Mutating a nanobody against bacterial adenine phosphoribosyltransferase

The starting design was a 112-residue nanobody, modelled with its CDR loops and part of its framework against a lysine-rich patch of bacterial adenine phosphoribosyltransferase. All structures and effects on binding described here were computational predictions, not measurements.

Target sequence: MKLEKIIRNVPNYPKKGILFRDITSLLENNKAFNFTIKKMKNITKKLIFTKIAAIESRGFVFASVLSYLTKKPLILIRKKNKLPGKTLVQKFKLEYGYDTIEVHKTSLKNSDKVLVIDDLIATGGTALAAAKLIERTKAKVTAFIFLIDLFDLPGNKKLKSKNYKTFSLIKFPGH

Starting nanobody: EVQLVESGGGLVQAGGSLRLSCVASGIDISNNQMAWYRQPPGNERDWVATIYGSSTKYADSVKGRFTVSRDNAKNTLYLQMNSLEPEDTATYYCWDLQKDIWGQGTLVTVSS

Predicted structure:
């Protein structure tokens, strides 16, 4: 199955010259979604991890299924002010502006090895911020799993340069 | 200048044992997730075992027969292979998952 052909490509969205990679077409296709989960699960078989971290919000879709299949706890990394209680907070730069992500202070400890799941890697800001949050708890990052790598954007290179292993199922150009 | 070099392969009869070594130079593997893979003749590389810190994980086909370990002082990864079967015949590779670096491989041939 060629997942690239399933992803709906929306030209000039949200701006002229951008080719938006819309994963909703994959999610609505049960065969494609099952194939995606199977490929991600196969990657997890060879990895050592104690917990799965999901990046808000599209990362939740894949991470929750993997948490169920692998029987590993699911840790939510959310936007600012979405988690109640004590959190660790990490601000990061976007292509346009800034954003903030958080994780509960008590969710991770120094013995944890964390598999991080998101739908897409572009500039790397969110993924790097997630790695920083995890490592501030003294936990380690096992790897990142993405559905889509926008391969001509710097995100994947930035993660690799900081000694993070990344896996991606499909590759698209970023523009 | 970064290298992973496997050694210890050879010809062994079924039921026998071998210990493979993977010596790292130019990188420190002590805190990295490391793995062994094997490539049977004419086939794709198959995962064998992974080690990360003190934790280990094995493919079902080798569980109970193979043991992965490391000696951080020697910057060396090991694979102890016991109760070898002809189906274990392959070129064995070590992999530094964090750096995405592979060794050149060492051939293991298990005769019946």
């Amino acid at each position: 199955m060629k997942l690239e052909k399933i992803i709906r490509n929306v030209p000039n969205y949200p701006k002229k010259g951008i080719l938006f990679r819309d994963i909703t077409s994959l999610l609505e296709n049960n065969k494609a979604f099952n194939f995606t989960i199977k490929k991600m699960k196969n990657i997890t078989k060879k990895l050592i991890f104690t917990k799965i971290a999901a990046i808000e919000s599209r990362g939740f879709v894949f991470a929750s299924v993997l948490s169920y299949l692998t029987k590993k706890p699911l840790i939510l990394i959310r936007k600012k002010n979405k988690l109640p209680g004590k959190t660790l907070v990490q601000k990061f730069k976007l292509e346009y502006g800034y954003d903030t992500i958080e994780v509960h202070k008590t969710s991770l400890k120094n013995s944890d090895k964390v598999l991080v799941i998101d739908d897409l890697i572009a500039t790397g800001g969110t993924a790097l911020a997630a790695a920083k949050l995890i490592e501030r708890t003294k936990a380690k990052v096992t790897a990142f799993i993405f559905l889509i790598d926008l391969f001509d954007l710097p995100g994947n290179k930035k993660l690799k340069s900081k000694n993070y292993k990344t896996f991606s199922l499909i590759k698209f150009p970023g523009h | 200048e970064v290298q992973l070099v496997e050694s210890g392969g050879g010809l062994v009869q079924a039921g026998g044992s071998l210990r493979l070594s993977c010596v790292a130079s130019g990188i420190d593997i002590s805190n990295n997730q490391m793995a062994w893979y094997r490539q049977p003749p004419g086939n794709e590389r198959d995962w064998v075992a992974t080690i990360y810190g003190s934790s280990t994980k094995y493919a079902d086909s080798v569980k109970g027969r193979f043991t992965v370990s490391r000696d951080n002082a020697k910057n060396t990864l090991y694979l102890q292979m016991n109760s070898l079967e002809p189906e274990d015949t392959a070129t064995y590779y070590c992999w530094d998952l964090q750096k995405d670096i592979w060794g050149q491989g060492t051939l293991v041939t298990v005769s019946s």

Numbering runs sequentially along each chain, not by an antibody scheme, and residues belong to the binder unless marked as the target's. Framework Y37 and W47 met the target's helical K45 and K46. CDR2 gathered around target I48 and reached target K113, while Q33 in CDR1 hydrogen-bonded to the backbone of target I48 and T142. CDR3 lay against target N163 and K165. This design was the first running best.

The first trial was T50F+Y52W, in CDR2. T50 had hydrogen-bonded to the backbone of target K46 and touched target I48; Y52 had rested on target I48, K113, K140 and T142. The variant was predicted to perform far worse than the running best. No reliable pose emerged. Phenylalanine lacks threonine's hydroxyl and may have crowded the site, but the mutations were not separated.

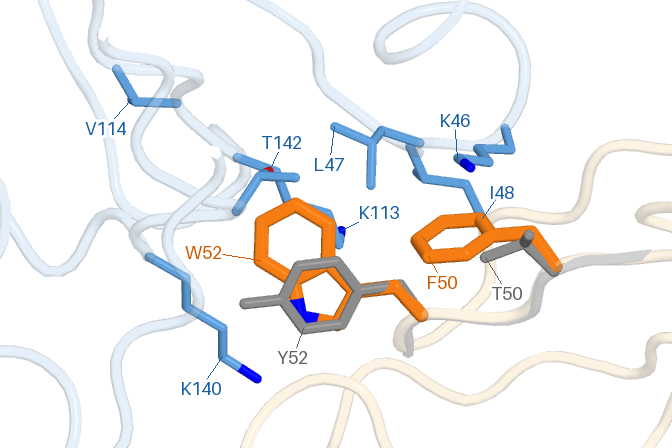
T50F+Y52W overlaid on the earlier pose near target K46, I48 and K113, with old side chains gray, new ones orange and target residues blue. These views use one predicted model apiece and draw its polar contacts as dashes; the text goes by what most predictions agree on, which may be fewer bonds.

Next came I51P+D100N. I51 in CDR2 had only grazed target I48, while D100 in CDR3 formed a salt bridge with target K165. The predicted effect was much weaker binding, and the complex could not be modelled with confidence. Proline may have distorted CDR2, and asparagine lacks the charge for a salt bridge.

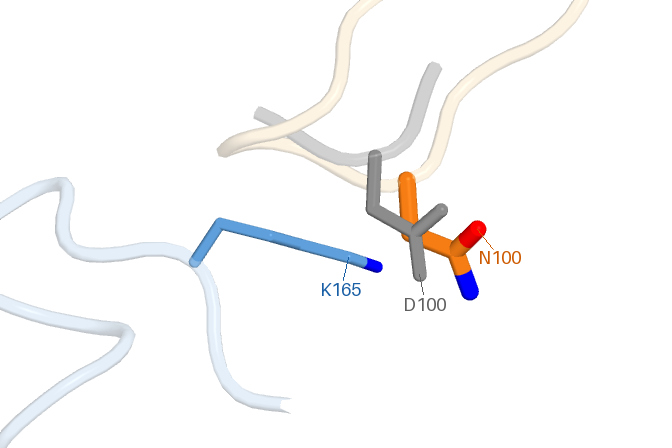
D100N overlaid on the earlier pose beside target K165.

K57R+L97K changed a CDR2 lysine that hydrogen-bonded to the backbone of target T44, K45 and L47, and a CDR3 leucine that lay against target K165. Recognition was expected to deteriorate sharply. The binder shifted to another pose, with both new residues bonding to the backbone of target H175. A positive charge beside target K165 may have disfavored the original site.

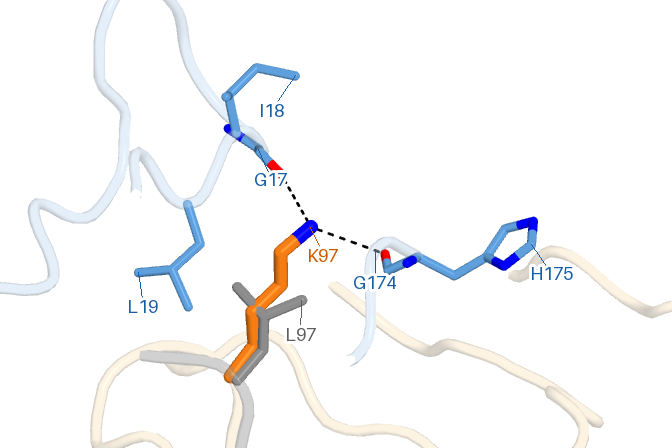
L97K near target G17, L19 and H175, with the old binder overlaid on the new pose.

K57N+L97V put shorter side chains at the same positions. Introducing them lowered the predicted affinity. V97 still touched target K165, but N57 kept only a backbone bond to target K45. Losing contacts without gaining others may have been the cost.

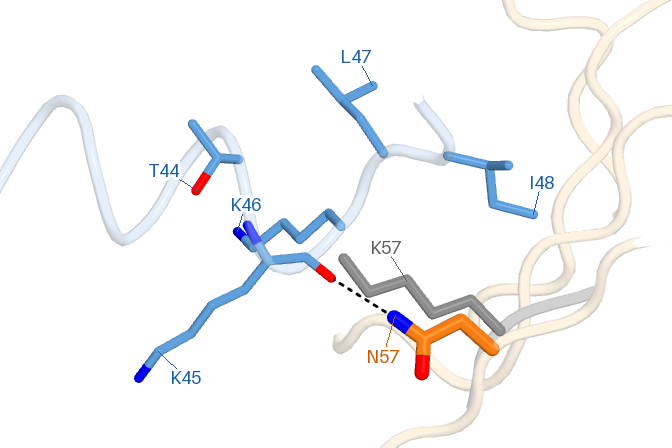
K57N beside target T44 through I48.

Y52I+K57Y+L97T altered the tyrosine on target I48 and K113, the lysine along the target backbone and the leucine on target K165. The swap left a much weaker predicted binder with no dependable pose. Losing the broad ring at 52 or adding bulk at 57 could each have contributed.

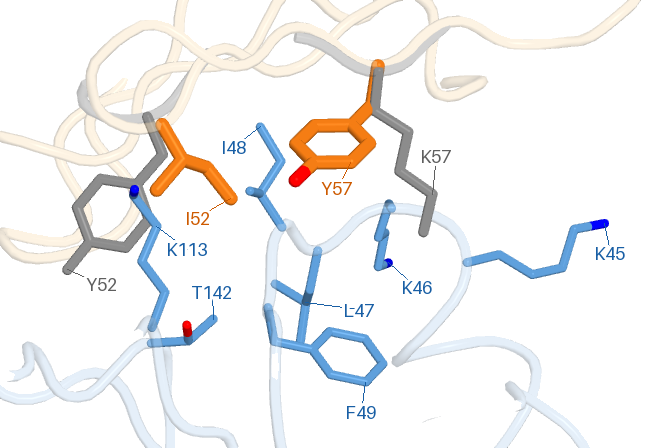
K57Y and Y52I overlaid on the earlier pose near target K45, I48 and K113.

Q33Y+S55N replaced the glutamine bonded to target I48 and T142 and a CDR2 serine touching target I48. The variant was predicted to be a far worse binder, again without a trustworthy pose. A rigid tyrosine perhaps could not reproduce the backbone bonds made by glutamine's amide.

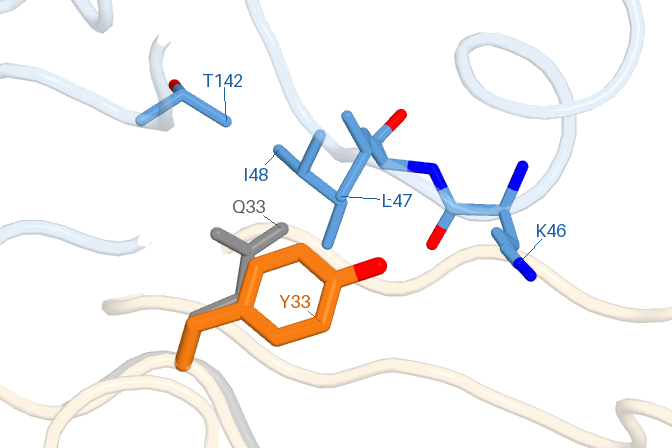
Q33Y overlaid on the earlier pose near target I48 and T142.

Y52W+S55D changed two CDR2 residues resting on target I48, of which the tyrosine also bonded to the backbone of target V141. The variant performed better in the prediction and became the running best. W52 covered the same residues as tyrosine, trading the V141 bond for one to target K113, and D55 formed a salt bridge with that lysine. A broad ring and a neighboring acid plausibly suit lysine's long hydrocarbon stem and charged tip. This also made T50F the likelier culprit in the first trial.

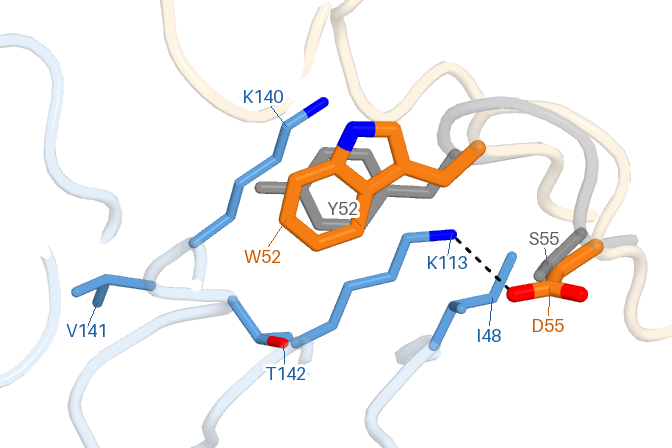
Y52W+S55D among target I48, K113, K140 and T142.

L97F+D100S replaced the leucine and aspartate that engaged target K165. Binding was predicted to be neither stronger nor weaker, and the pair was not kept. F97 lay on target L47, while S100 scarcely reached target K165. The new hydrophobic contact may have offset the lost salt bridge.

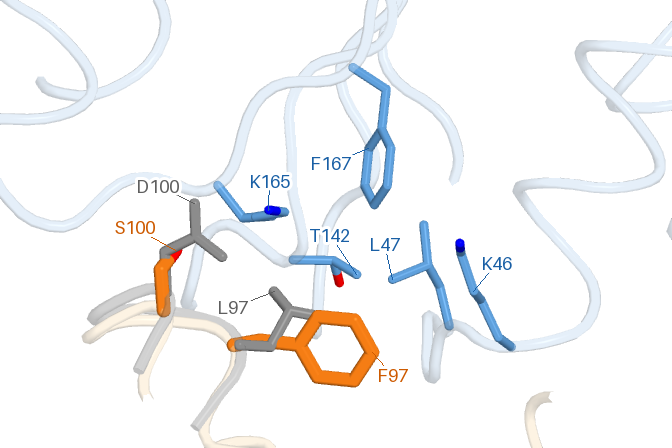
L97F+D100S near target L47 and K165.

N31W+T50V+D100A changed a CDR1 residue with no steady contact, the threonine bonded to target K46 and the aspartate paired with target K165. Recognition was predicted to deteriorate. V50 still touched target I48, but neither W31 nor A100 held a contact. Since valine resembles threonine without its hydroxyl, the missing hydrogen bond may have mattered, along with the missing salt bridge.

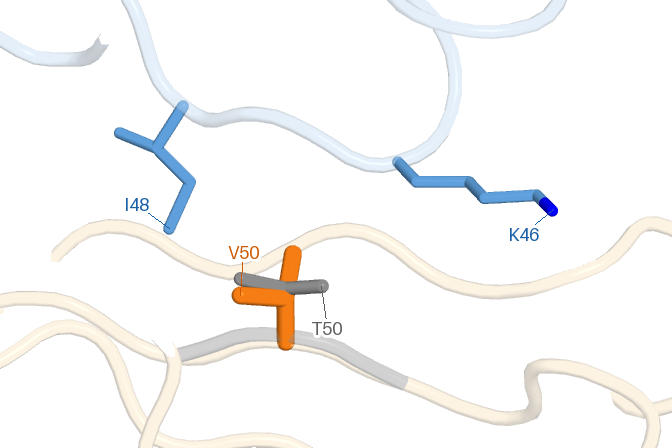
T50V beside target K46 and I48.

L97I+Q98F, in CDR3, replaced the leucine on target K165 and a glutamine now bonded to the backbone of target T142. Introducing the pair raised the predicted affinity, making this the running best. I97 touched both target L47 and K165, and W95 gained contact with target K46, whereas F98 only brushed the surface. Closer hydrophobic packing may have helped, but neither mutation was tested alone.

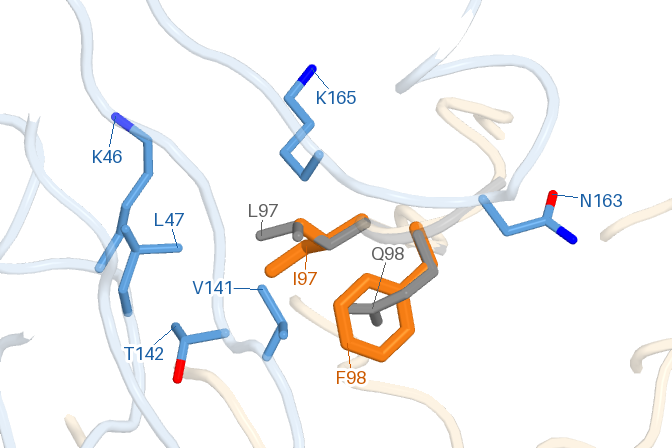
L97I+Q98F near target L47, T142, N163 and K165.

K57W+F98Y+D100E enlarged the backbone-binding lysine, the lightly touching phenylalanine and the aspartate paired with target K165. The swap was expected to leave a far weaker binder, and no convincing pose was found. Glutamate preserved the charge, so tryptophan's bulk at 57 was a reasonable, unproven suspect.

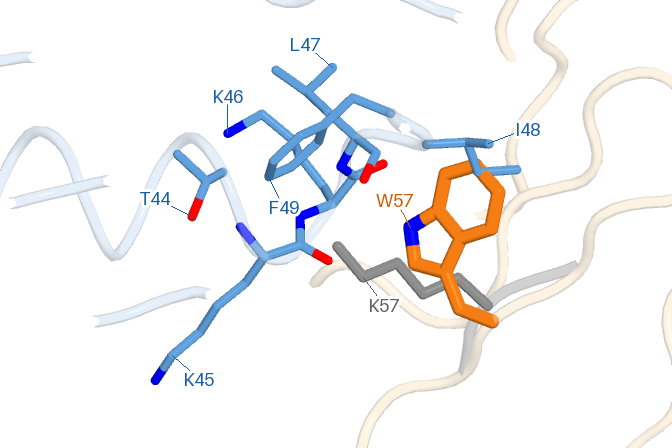
K57W overlaid on the earlier pose beside target T44 through F49.

D55I+K57L+D100F made hydrophobic the aspartates paired with target K113 and K165 and the lysine along the target backbone. This was modelled as a much worse binder, with no credible pose. Removing both acids likely left it poorly matched to a positively charged surface.

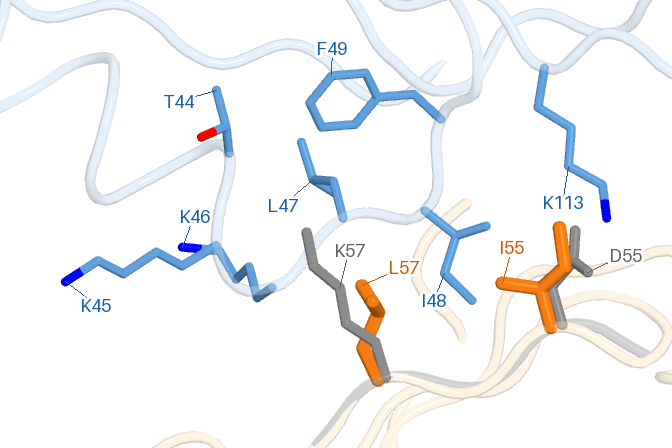
K57L and D55I overlaid on the earlier pose near target K45, I48 and K113.

D55Y+I97N replaced the acid facing target K113 and the isoleucine on target L47 and K165. The variant was computed to perform far worse than the running best. Y55 touched target K113 without a salt bridge, and W52 lost its bond to that residue. N97 bonded to the backbone of target T142 while Q33 lost its own bond there, suggesting an exchange rather than a gain.

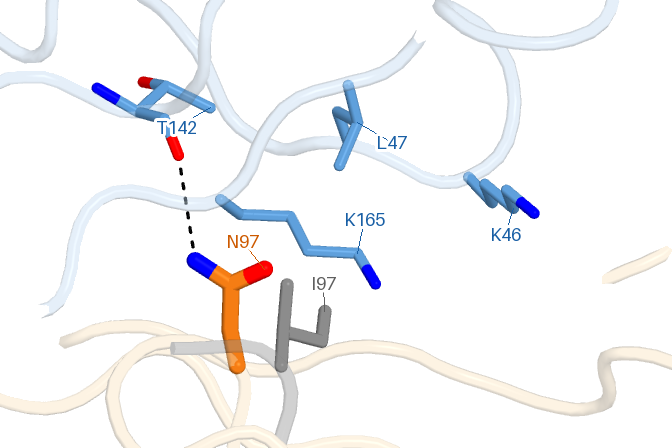
I97N near target L47, T142 and K165.

K57V+W95N+K99R changed the backbone-binding lysine, a CDR3 tryptophan on target K46 and K165, and a CDR3 lysine bonded to target N163. The predicted effect was stronger binding, and all three mutations entered the running best. V57 rested on target I48, R99 stayed against target N163, and N95 made no steady contact. The contacts did not explain the gain well, although a compact valine may suit target I48. The K57 backbone bonds were evidently dispensable here.

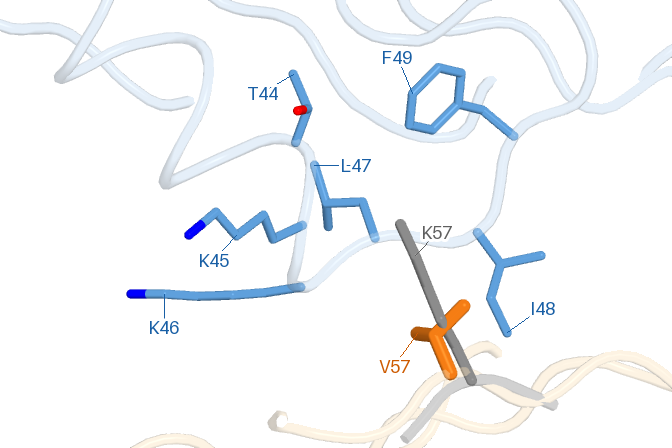
K57V beside target T44 through F49.

W52Y+D55N+I97Y altered the ring and acid at target K113 and the isoleucine on target K165. Recognition was expected to deteriorate greatly. Y52 no longer reached target K140 or T142, and N55 made no salt bridge. Y97 gained contacts, including a backbone bond to target T142, but Q33 lost its bond there. The tyrosine in CDR3 may have unsettled these other contacts.

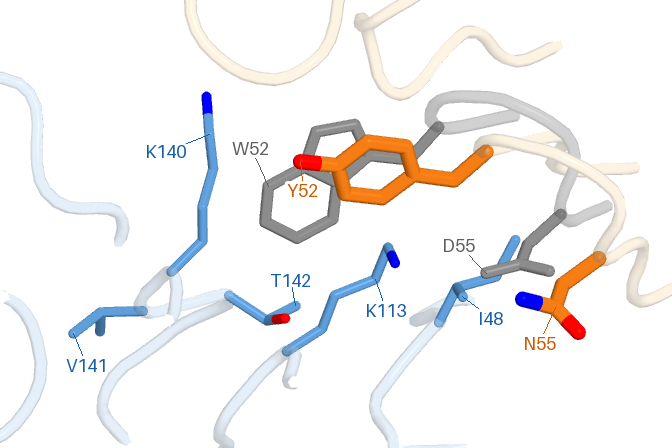
W52Y+D55N near target I48, K113, K140 and T142.

W52Y+I97Y+R99K repeated both tyrosines, retained D55 and changed the arginine on target N163. Introducing these mutations greatly lowered the predicted affinity. Y52 and Y97 sat as in the previous trial, K99 made no steady contact, and the Q33 bonds and D100 salt bridge disappeared. Keeping D55 was thus not enough, which cast suspicion on the shared tyrosines.

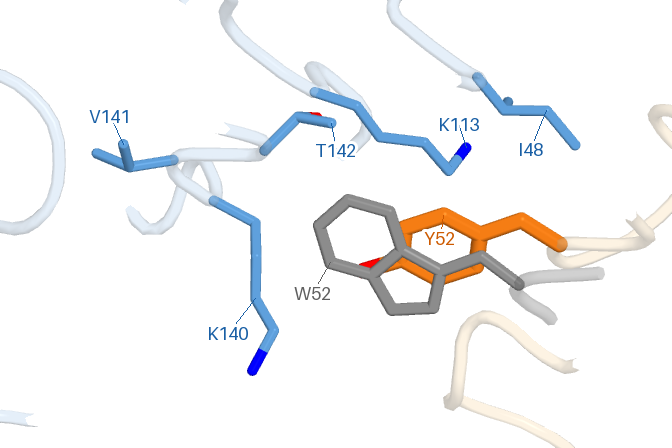
W52Y near target I48, K113, K140 and T142.

W52Y+D55A+F98Q changed the ring and acid at target K113 and the phenylalanine skimming target V141 and T142. The swap left a weaker predicted binder. Q98 bonded to the backbone of those two residues, and Y52, with I97 retained, kept tryptophan's packing partners. The hydrogen bond and salt bridge to target K113 were both gone, which may explain the decline.

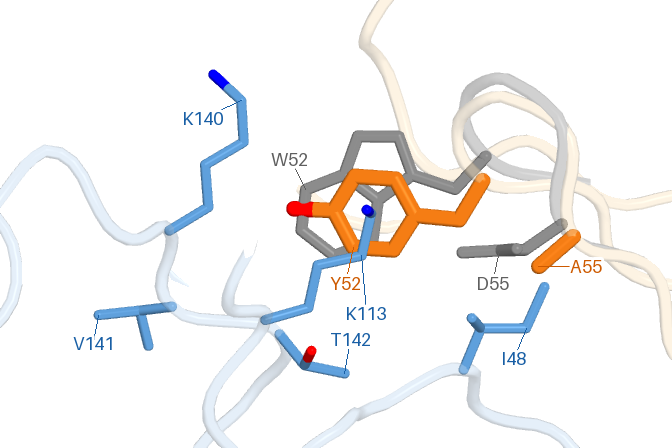
W52Y+D55A near target I48, K113, K140 and T142.

The best design overall therefore carried Y52W+S55D+K57V+W95N+L97I+Q98F+K99R. It was predicted to bind far better than the start, with a confidently modelled interface.

Final nanobody: EVQLVESGGGLVQAGGSLRLSCVASGIDISNNQMAWYRQPPGNERDWVATIWGSDTVYADSVKGRFTVSRDNAKNTLYLQMNSLEPEDTATYYCNDIFRDIWGQGTLVTVSS

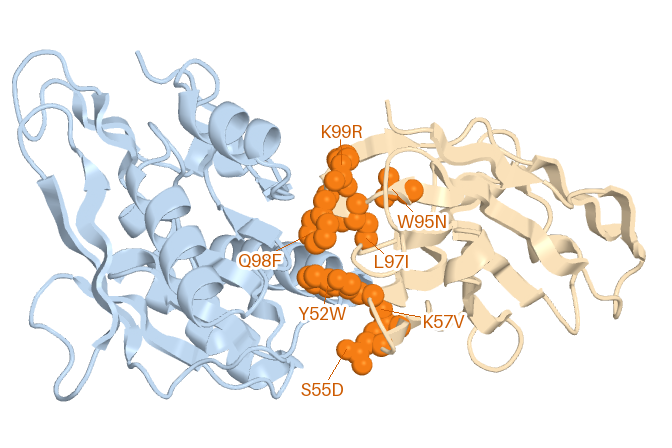
The final complex, with the target pale blue, the binder pale orange and side chains that differ from the start as orange spheres.

Since mutations always came in groups, the preferences at single positions remain inferences. The predictions favored surrounding target I48 with a small hydroxyl-bearing residue at 50, tryptophan at 52 and a compact valine at 57. They favored aspartates at 55 and 100 opposite target K113 and K165, although the latter could be lost without a predicted penalty alongside F97. Position 97 suited a hydrophobic residue such as isoleucine, accompanied by phenylalanine at 98 and arginine at 99 against target N163. Q33 supplied backbone hydrogen bonds, and W47 covered target K45 and K46. The predictions disfavored variants with aromatic bulk at 33, 50 or 57, proline at 51, lysine or other polar residues (including tyrosine) at 97, or loss of the acid at 55.